# Side-chain replacements in a minibinder against a PIN domain protein

An exposed isoleucine, set at the end of a helix between two nearby aspartates, distinguished the binding site on the target, a PIN domain-containing protein from Ignavibacteriota. All structures and binding changes described here were computational predictions, not experimental observations.

Target sequence: MNQKTIPRFLIETDVLADHLITDSKTESYLIKLMKSGICFTSVLNASELFLLTDSQLELQRVNDVLYSIKVLGIHARYSLSVPKYKNRFNNLRDTLFYILADLNKLTIVSLKPDRFNNINVNSYHPEFIISQVF

Starting minibinder, 76 residues: MSKEEIAKKAIELLKKEGRLTEEVRKLVTKLFAELSDDNDTFLEFVRQFRPMKERGNVKAMVEFLEELLEIVKAQQ

This is the structural model for those sequences.
């Protein structure tokens, strides 16, 4: 085996929001995750962050975060997977987020990862990932 | 740590340090996550807290966390 697979993370909105309240002199969870693997999020998460903003300064900070990572769309065909996860999540938003991770083989990273505990997708708190030795 | 222990420690350290240190921030966002059953609730906590942090308003941040502590106590 000549090398490990580079981890691919699907970053939940809570981790992105945590970054926005992290002191600029300090490396946030998001920054440390970006050093550990390839970070993705989705248009769902991007939209949620933009709805959080109330000023031009906040809007610029959200744009900067989203520019630094890969933002994925939600394909029309993802709806075909929704019945597979019926009654596993409390809402459609979490179901689609999970489907995105499942179909793209991404690891979910969230401050409350047990919301996504399921058989097909790993879900971890950032500290668990950061503590890993590579 | 229980939700109550997280809230009390965050308040204690925030008062002691007089600013939102990395340790306090981690406790605050952990508390927000523990109190949130869905993403919308977590983001509402962040929406309310972020302006206080941006203005450096330690008193407002402490008062907000104290309100959350009372919610935690009421859940027991």
């Amino acid at each position: 085996m000549n090398q490990k697979t580079i981890p691919r993370f699907l970053i939940e909105t809570d981790v992105l929001a945590d970054h926005l309240i992290t002191d600029s002199k300090t490396e946030s969870y998001l920054i440390k995750l970006m050093k550990s693997g390839i970070c993705f999020t989705s248009v769902l998460n991007a939209s949620e962050l933009f709805l959080l903003t109330d000023s031009q300064l906040e809007l610029q900070r959200v744009n900067d975060v989203l520019y630094s990572i890969k933002v994925l769309g939600i394909h029309a065909r993802y709806s075909l997977s929704v019945p597979k996860y019926k009654n596993r999540f409390n809402n459609l938003r979490d179901t689609l987020f999970y489907i995105l991770a499942d179909l793209n083989k991404l690891t979910i990273v969230s401050l409350k990862p047990d919301r996504f505990n399921n058989i097909n997708v790993n879900s971890y708190h950032p500290e668990f990932i950061i503590s890993q030795v590579f | 740590m229980s939700k109550e222990e997280i809230a009390k420690k965050a308040i204690e350290l925030l008062k002691k340090e007089g600013r939102l240190t990395e340790e306090v921030r981690k406790l605050v966002t952990k508390l927000f996550a523990e109190l949130s059953d869905d993403n919308d609730t977590f983001l509402e906590f962040v929406r309310q807290f972020r302006p206080m942090k941006e203005r450096g308003n330690v008193k407002a941040m402490v008062e907000f966390l104290e309100e959350l502590l009372e919610i935690v106590k009421a859940q027991q």

The binder laid its second and third helices across that isoleucine, Ile21, and the surrounding mix of nonpolar and charged target residues. Each step altered the working design, meaning the best binder up to that point, and only improvements were carried forward.

## 1. Leu43Ile + Phe49Trp

Binding under Leu43Ile + Phe49Trp was predicted to be impaired. Binder Leu43 had rested against target Thr13 and Glu48, while Phe49 grazed the target's Ile21. The variant could not be placed reliably, so neither the altered branching nor the larger ring could be singled out.

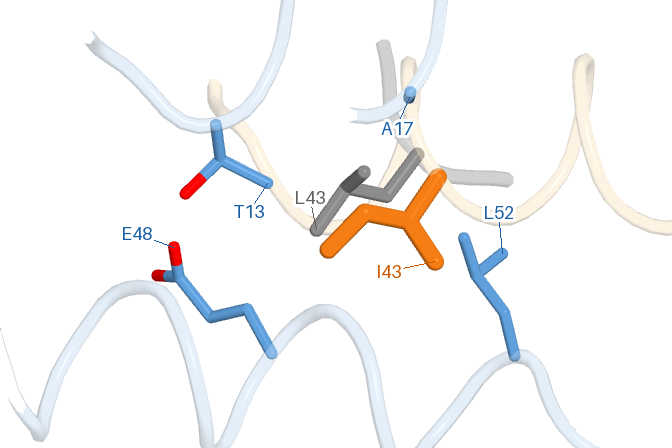
Leu43Ile, with the old side chain gray, the new one orange, and target Thr13, Ala17, Glu48 and Leu52 blue. Here and below, any dashes link polar atoms that lie close in one sampled model; the text goes by what most predictions agree on, which may be fewer bonds.

## 2. Glu34Ile + Ser36Ala

The Glu34Ile + Ser36Ala variant was predicted to bind far worse. Binder Glu34 had only brushed target Lys112, with which Ser36 made a backbone hydrogen bond. Both replacements removed polar groups, but without a dependable structure the contacts left the large loss unexplained.

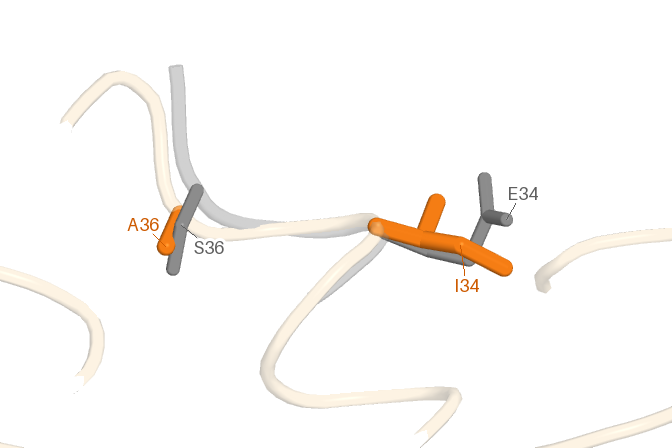
Glu34Ile and Ser36Ala, with no target residue near enough to draw.

## 3. Thr29Leu + Arg47Phe

The computed outcome of Thr29Leu + Arg47Phe was a large loss of binding. Binder Thr29 had hydrogen-bonded to target Asp18, and Arg47 had formed a salt bridge with target Asp54. The new arrangement was uncertain, but leaving these carboxylates with nonpolar neighbours was plausibly costly.

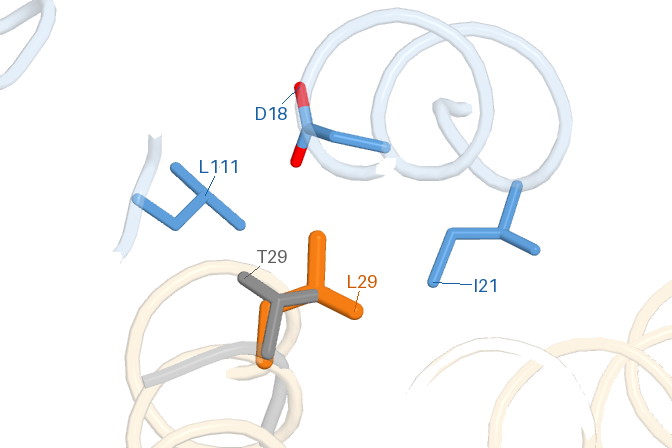
Thr29Leu beside target Asp18, Ile21 and Leu111.

## 4. Lys53Gln

Predicted binding under Lys53Gln was preserved. The lysine had skimmed target Ile21, Thr22 and Asp23, and glutamine made similarly faint contact with Ile21 and Asp23. The charge apparently contributed little, and with nothing gained the lysine stayed.

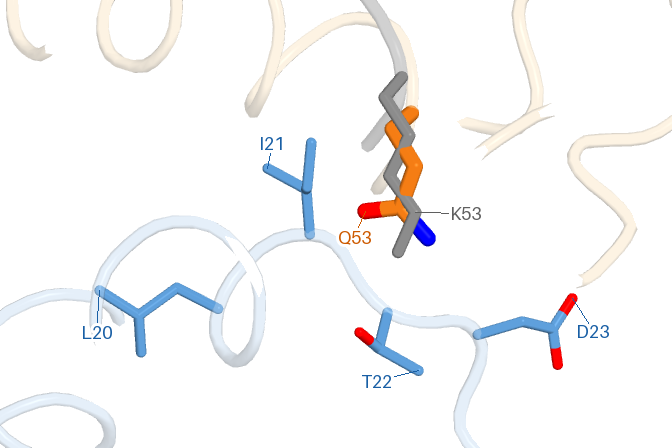
Lys53Gln near target Leu20, Ile21, Thr22 and Asp23.

## 5. Phe42Lys + Lys53Arg

The Phe42Lys + Lys53Arg variant bound far worse in the model. Binder Phe42 had lain against target Asp14 and Leu111, whereas position 53 was peripheral. No trustworthy complex emerged; losing the ring seemed the more disruptive change, although it was not tested alone.

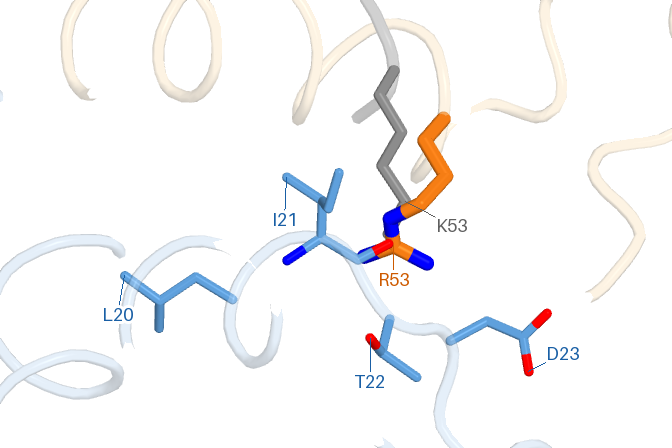
Lys53Arg near target Leu20, Ile21, Thr22 and Asp23.

## 6. Arg25Leu + Phe42Ala

The predicted outcome of Arg25Leu + Phe42Ala was a large loss of binding. Binder Arg25 had paired with the target's Asp18, hydrogen-bonded to its Thr22 and leaned on its Ile21. The variant's position was unresolved, but leucine could supply neither polar bond, and alanine could hardly fill the space of the binder's Phe42.

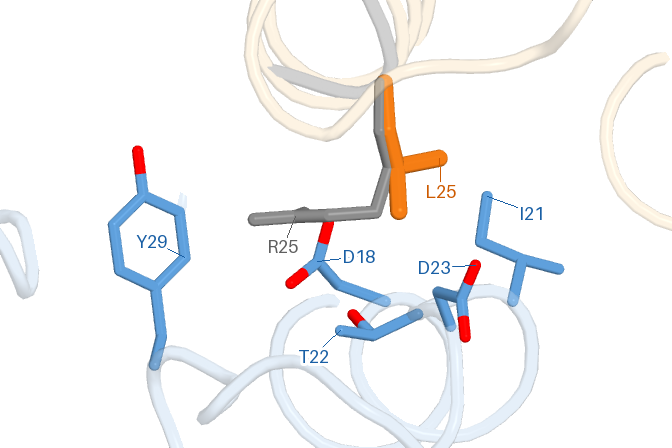
Arg25Leu, overlaid on the earlier design's pose, with target Asp18, Ile21 and Thr22.

## 7. Lys26Leu + Phe42Ile

Modelled binding under Lys26Leu + Phe42Ile was impaired. Binder Lys26 had touched target Tyr29 while lying near the like charge of target Lys32. Any relief of repulsion was apparently outweighed, perhaps by altered packing at either position, though the new contacts could not be established.

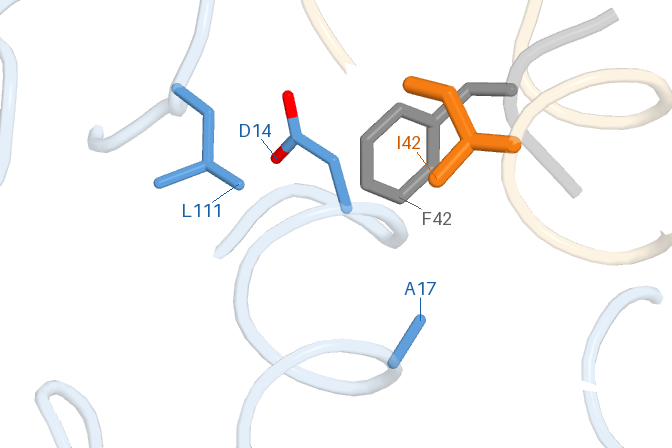
Phe42Ile beside target Asp14, Ala17 and Leu111.

## 8. Arg50Leu

The Arg50Leu variant was predicted to bind better and became the working design. Arginine had contacted target Leu20, Ile21 and Glu58, but held its positive charge close to target Arg61. Leucine kept the hydrophobic contacts without that repulsion, which probably explained the gain. Binder Arg25 also settled against target Asp18, and binder Phe49 against target Ile21.

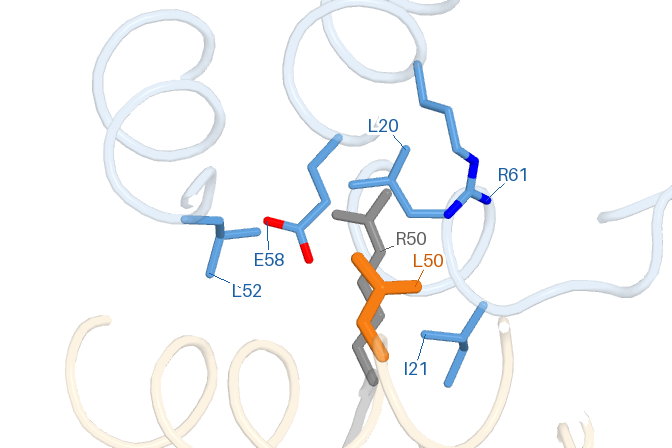
Arg50Leu among target Leu20, Ile21, Leu52, Glu58 and Arg61.

## 9. Glu34Ile + Phe42Gln

Glu34Ile + Phe42Gln brought a large loss of predicted binding. Binder Ile34 made no steady target contact, and Gln42 merely brushed target Asp14 and Leu111, where phenylalanine had packed. Binder Leu43 also lost contact with target Leu52. Despite new contacts elsewhere, this suggested a loosened nonpolar centre, although Glu34Ile, shared with step 2, might also have contributed.

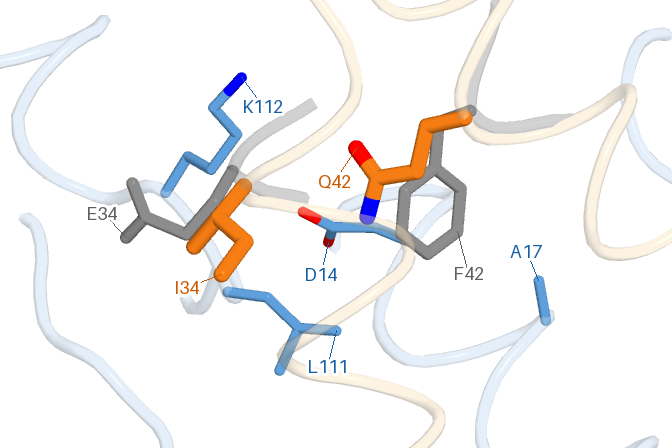
Glu34Ile and Phe42Gln with target Asp14, Ala17, Leu111 and Lys112.

## 10. Arg25Tyr

Binding under Arg25Tyr was computed to be impaired. Tyrosine still lay against target Ile21 and Thr22 and reached Thr26, but gave up the salt bridge to target Asp18 and the hydrogen bond to Thr22. The added packing apparently did not repay those polar bonds.

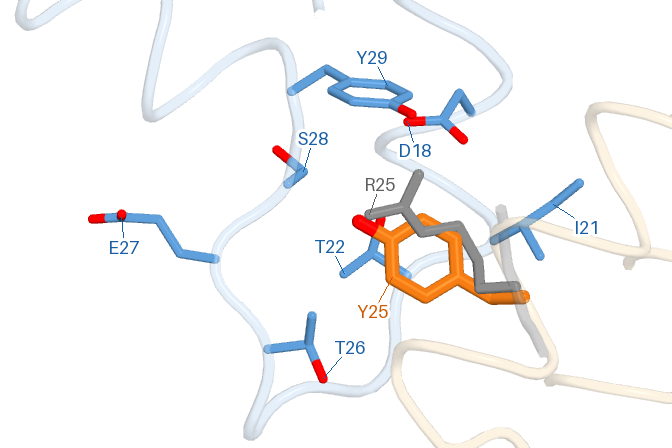
Arg25Tyr with target Asp18, Ile21, Thr22 and Thr26.

## 11. Arg47Lys

The Arg47Lys variant was predicted to bind about as well as the working design. Arginine's packing against target Leu52 gave way to a salt bridge between lysine and target Asp54. The exchange seemed roughly even, and the variant was not adopted.

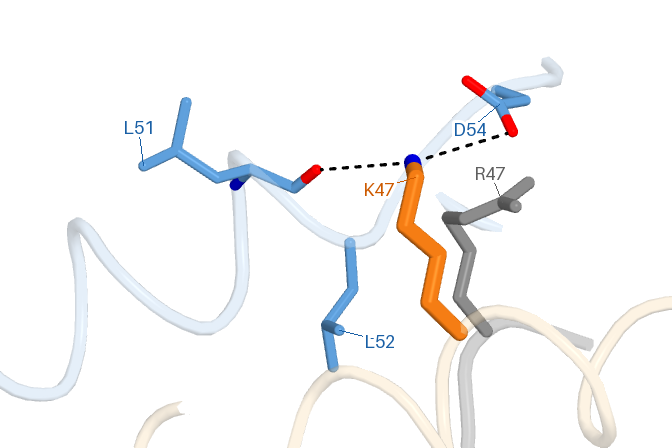
Arg47Lys near target Leu51, Leu52 and Asp54.

## 12. Lys26Phe + Ala33Phe

The modelled outcome of Lys26Phe + Ala33Phe was a large loss of binding. In the working design, Lys26 had a salt bridge with target Glu127, and Ala33 lightly touched target Leu111 and Lys112. A lost charge pair or crowding at position 33 could have been responsible, but the complex was too uncertain to decide.

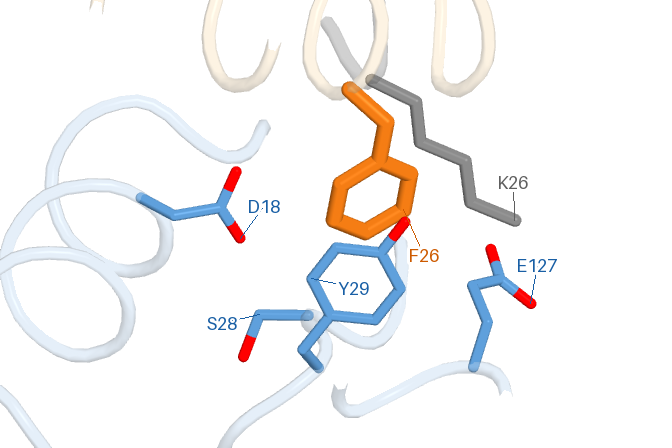
Lys26Phe, overlaid on the earlier design's pose, with target Asp18, Ser28, Tyr29 and Glu127.

## 13. Ala33Ile + Phe49Thr

Predicted binding under Ala33Ile + Phe49Thr was severely impaired. The pair enlarged binder position 33, beside target Leu111, and removed a ring that had rested on target Ile21. No reliable placement was found. Crowding at position 33 would also fit step 12, although neither step isolated it.

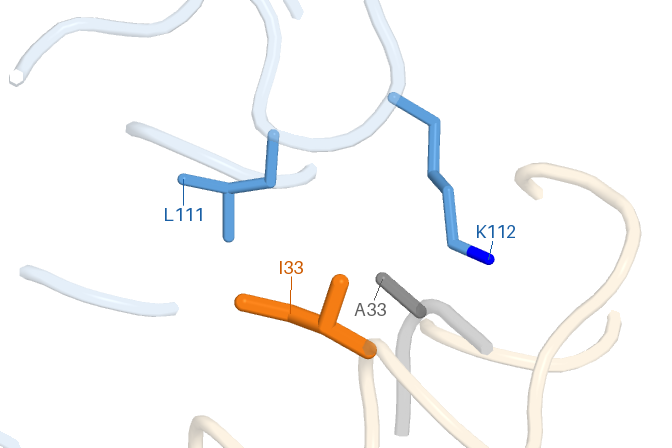
Ala33Ile beside target Leu111 and Lys112.

## 14. Arg47Lys + Glu54Tyr

The Arg47Lys + Glu54Tyr variant bound better in the model, and both replacements were carried forward. Binder Glu54 had formed a salt bridge with target Arg61; tyrosine instead spread across target Leu57, Glu58 and Arg61. Binder Lys47 paired with target Asp54 and hydrogen-bonded to the backbone of target Leu52. Because Arg47Lys alone had changed little, the gain probably depended on the tyrosine, whose ring could cover both a leucine and the hydrocarbon stems of charged residues.

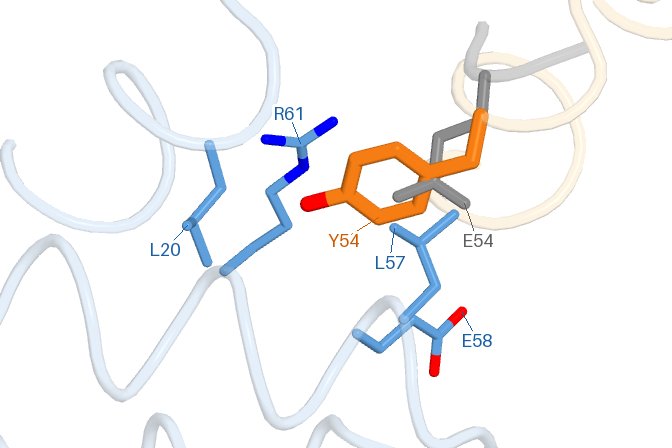
Glu54Tyr among target Leu20, Leu57, Glu58 and Arg61.

## 15. Leu20Phe + Lys53Glu

The outcome of Leu20Phe + Lys53Glu was no real change in predicted binding. Binder Phe20 and Val28 gained packing against target Ile21, but position 53 lost a hydrogen bond to the backbone of target Leu20, and binder Arg25 lost one to target Thr22. Nonpolar gains seemingly offset polar losses, and the pair was set aside.

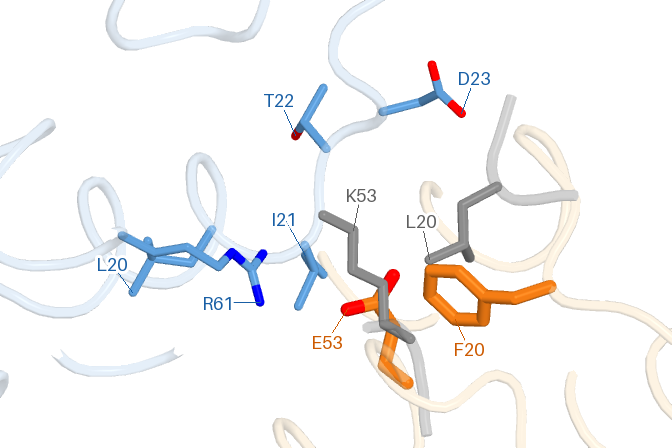
Leu20Phe and Lys53Glu with the target's Leu20, Ile21, Asp23 and Arg61.

## 16. Ser36Arg + Leu43Gln

Binding under Ser36Arg + Leu43Gln was predicted to be greatly impaired. Binder Ser36 had made a backbone hydrogen bond with target Lys112, and Leu43 had nestled against target Thr13, Glu48 and Leu52. The new geometry remained undetermined; a bulky cation near lysine and a polar amide replacing leucine were both plausible liabilities.

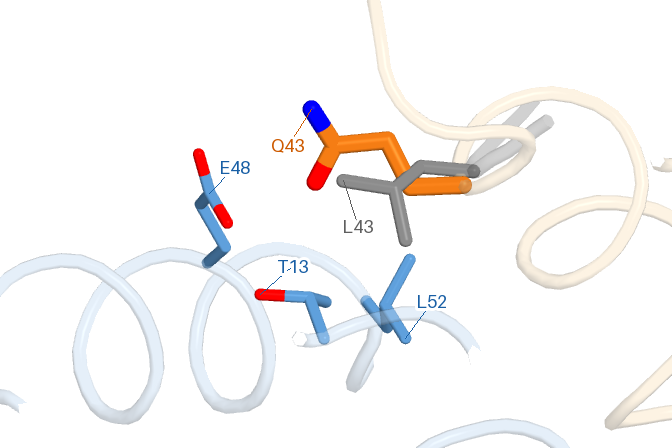
Leu43Gln beside target Thr13, Glu48 and Leu52.

## 17. Arg19Met + Arg25Tyr

The Arg19Met + Arg25Tyr variant was computed to bind far worse. Methionine, in a binder loop, lost the salt bridge to target Asp23, while tyrosine again forfeited the bonds to target Asp18 and Thr22. The loss exceeded that in step 10, suggesting a contribution from Arg19, although the working design had changed in between.

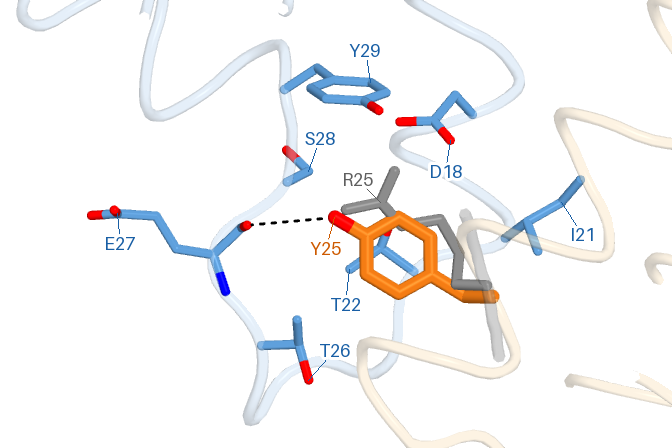
Arg25Tyr with target Asp18, Ile21, Thr22 and Thr26.

## 18. Leu20Tyr + Glu22Asp

The predicted outcome of Leu20Tyr + Glu22Asp was a gain in binding, and both replacements were kept. In the binder loop, leucine had scarcely reached target Ile21, whereas tyrosine hydrogen-bonded to its backbone. Binder Val28, Thr29 and Phe32 gained packing against target Ile21, Leu111 and Ala17, respectively. These gains apparently outweighed the loss of position 22's salt bridge to target Lys32 and of binder Arg25's bonds to target Asp18 and Thr22. Neither replacement was tested alone.

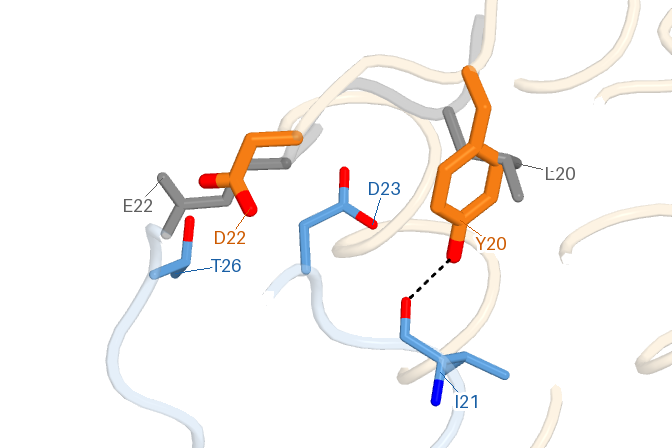
Leu20Tyr and Glu22Asp, with the old binder overlaid on the new pose, near target Ile21, Asp23 and Thr26.

## The final design and the target's preferences

The best design combined Leu20Tyr + Glu22Asp + Arg47Lys + Arg50Leu + Glu54Tyr. It was predicted to bind far better than the start, through a confidently modelled interface.

Final sequence: MSKEEIAKKAIELLKKEGRYTDEVRKLVTKLFAELSDDNDTFLEFVKQFLPMKYRGNVKAMVEFLEELLEIVKAQQ

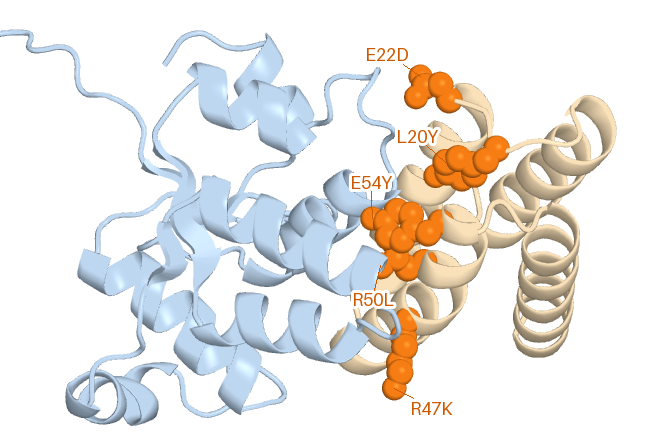
The final complex, with the target pale blue, the binder pale orange and side chains differing from the start as orange spheres.

The predictions favored a nonpolar centre, with binder Phe32, Phe42, Leu43 and Val46 covering the surface around target Ala17, Leu52 and Leu111, and binder Val28 and Phe49 meeting target Ile21. The clearest gains came from leucine at binder position 50, against target Leu20, and tyrosine at 54, across target Leu57, Glu58 and Arg61. Tyrosine at binder position 20 was favored together with aspartate at 22.

Around this centre, the favored designs offered polar partners to the target's carboxylates: binder Thr29 to Asp18, Ser36 to Asp14 and Asn39 to Glu48. Arginine was preferred to tyrosine at binder position 25, even though its salt bridge was absent from the final model. Position 47 accepted arginine or lysine, and 53 tolerated glutamine.

The predictions disfavored arginine at binder position 50, near target Arg61. On the weaker evidence of paired replacements, they also argued against replacing the binder's Phe42, Leu43 or Phe49, enlarging its Ala33, or stripping the polar groups from its positions 19, 26, 29, 34 and 36.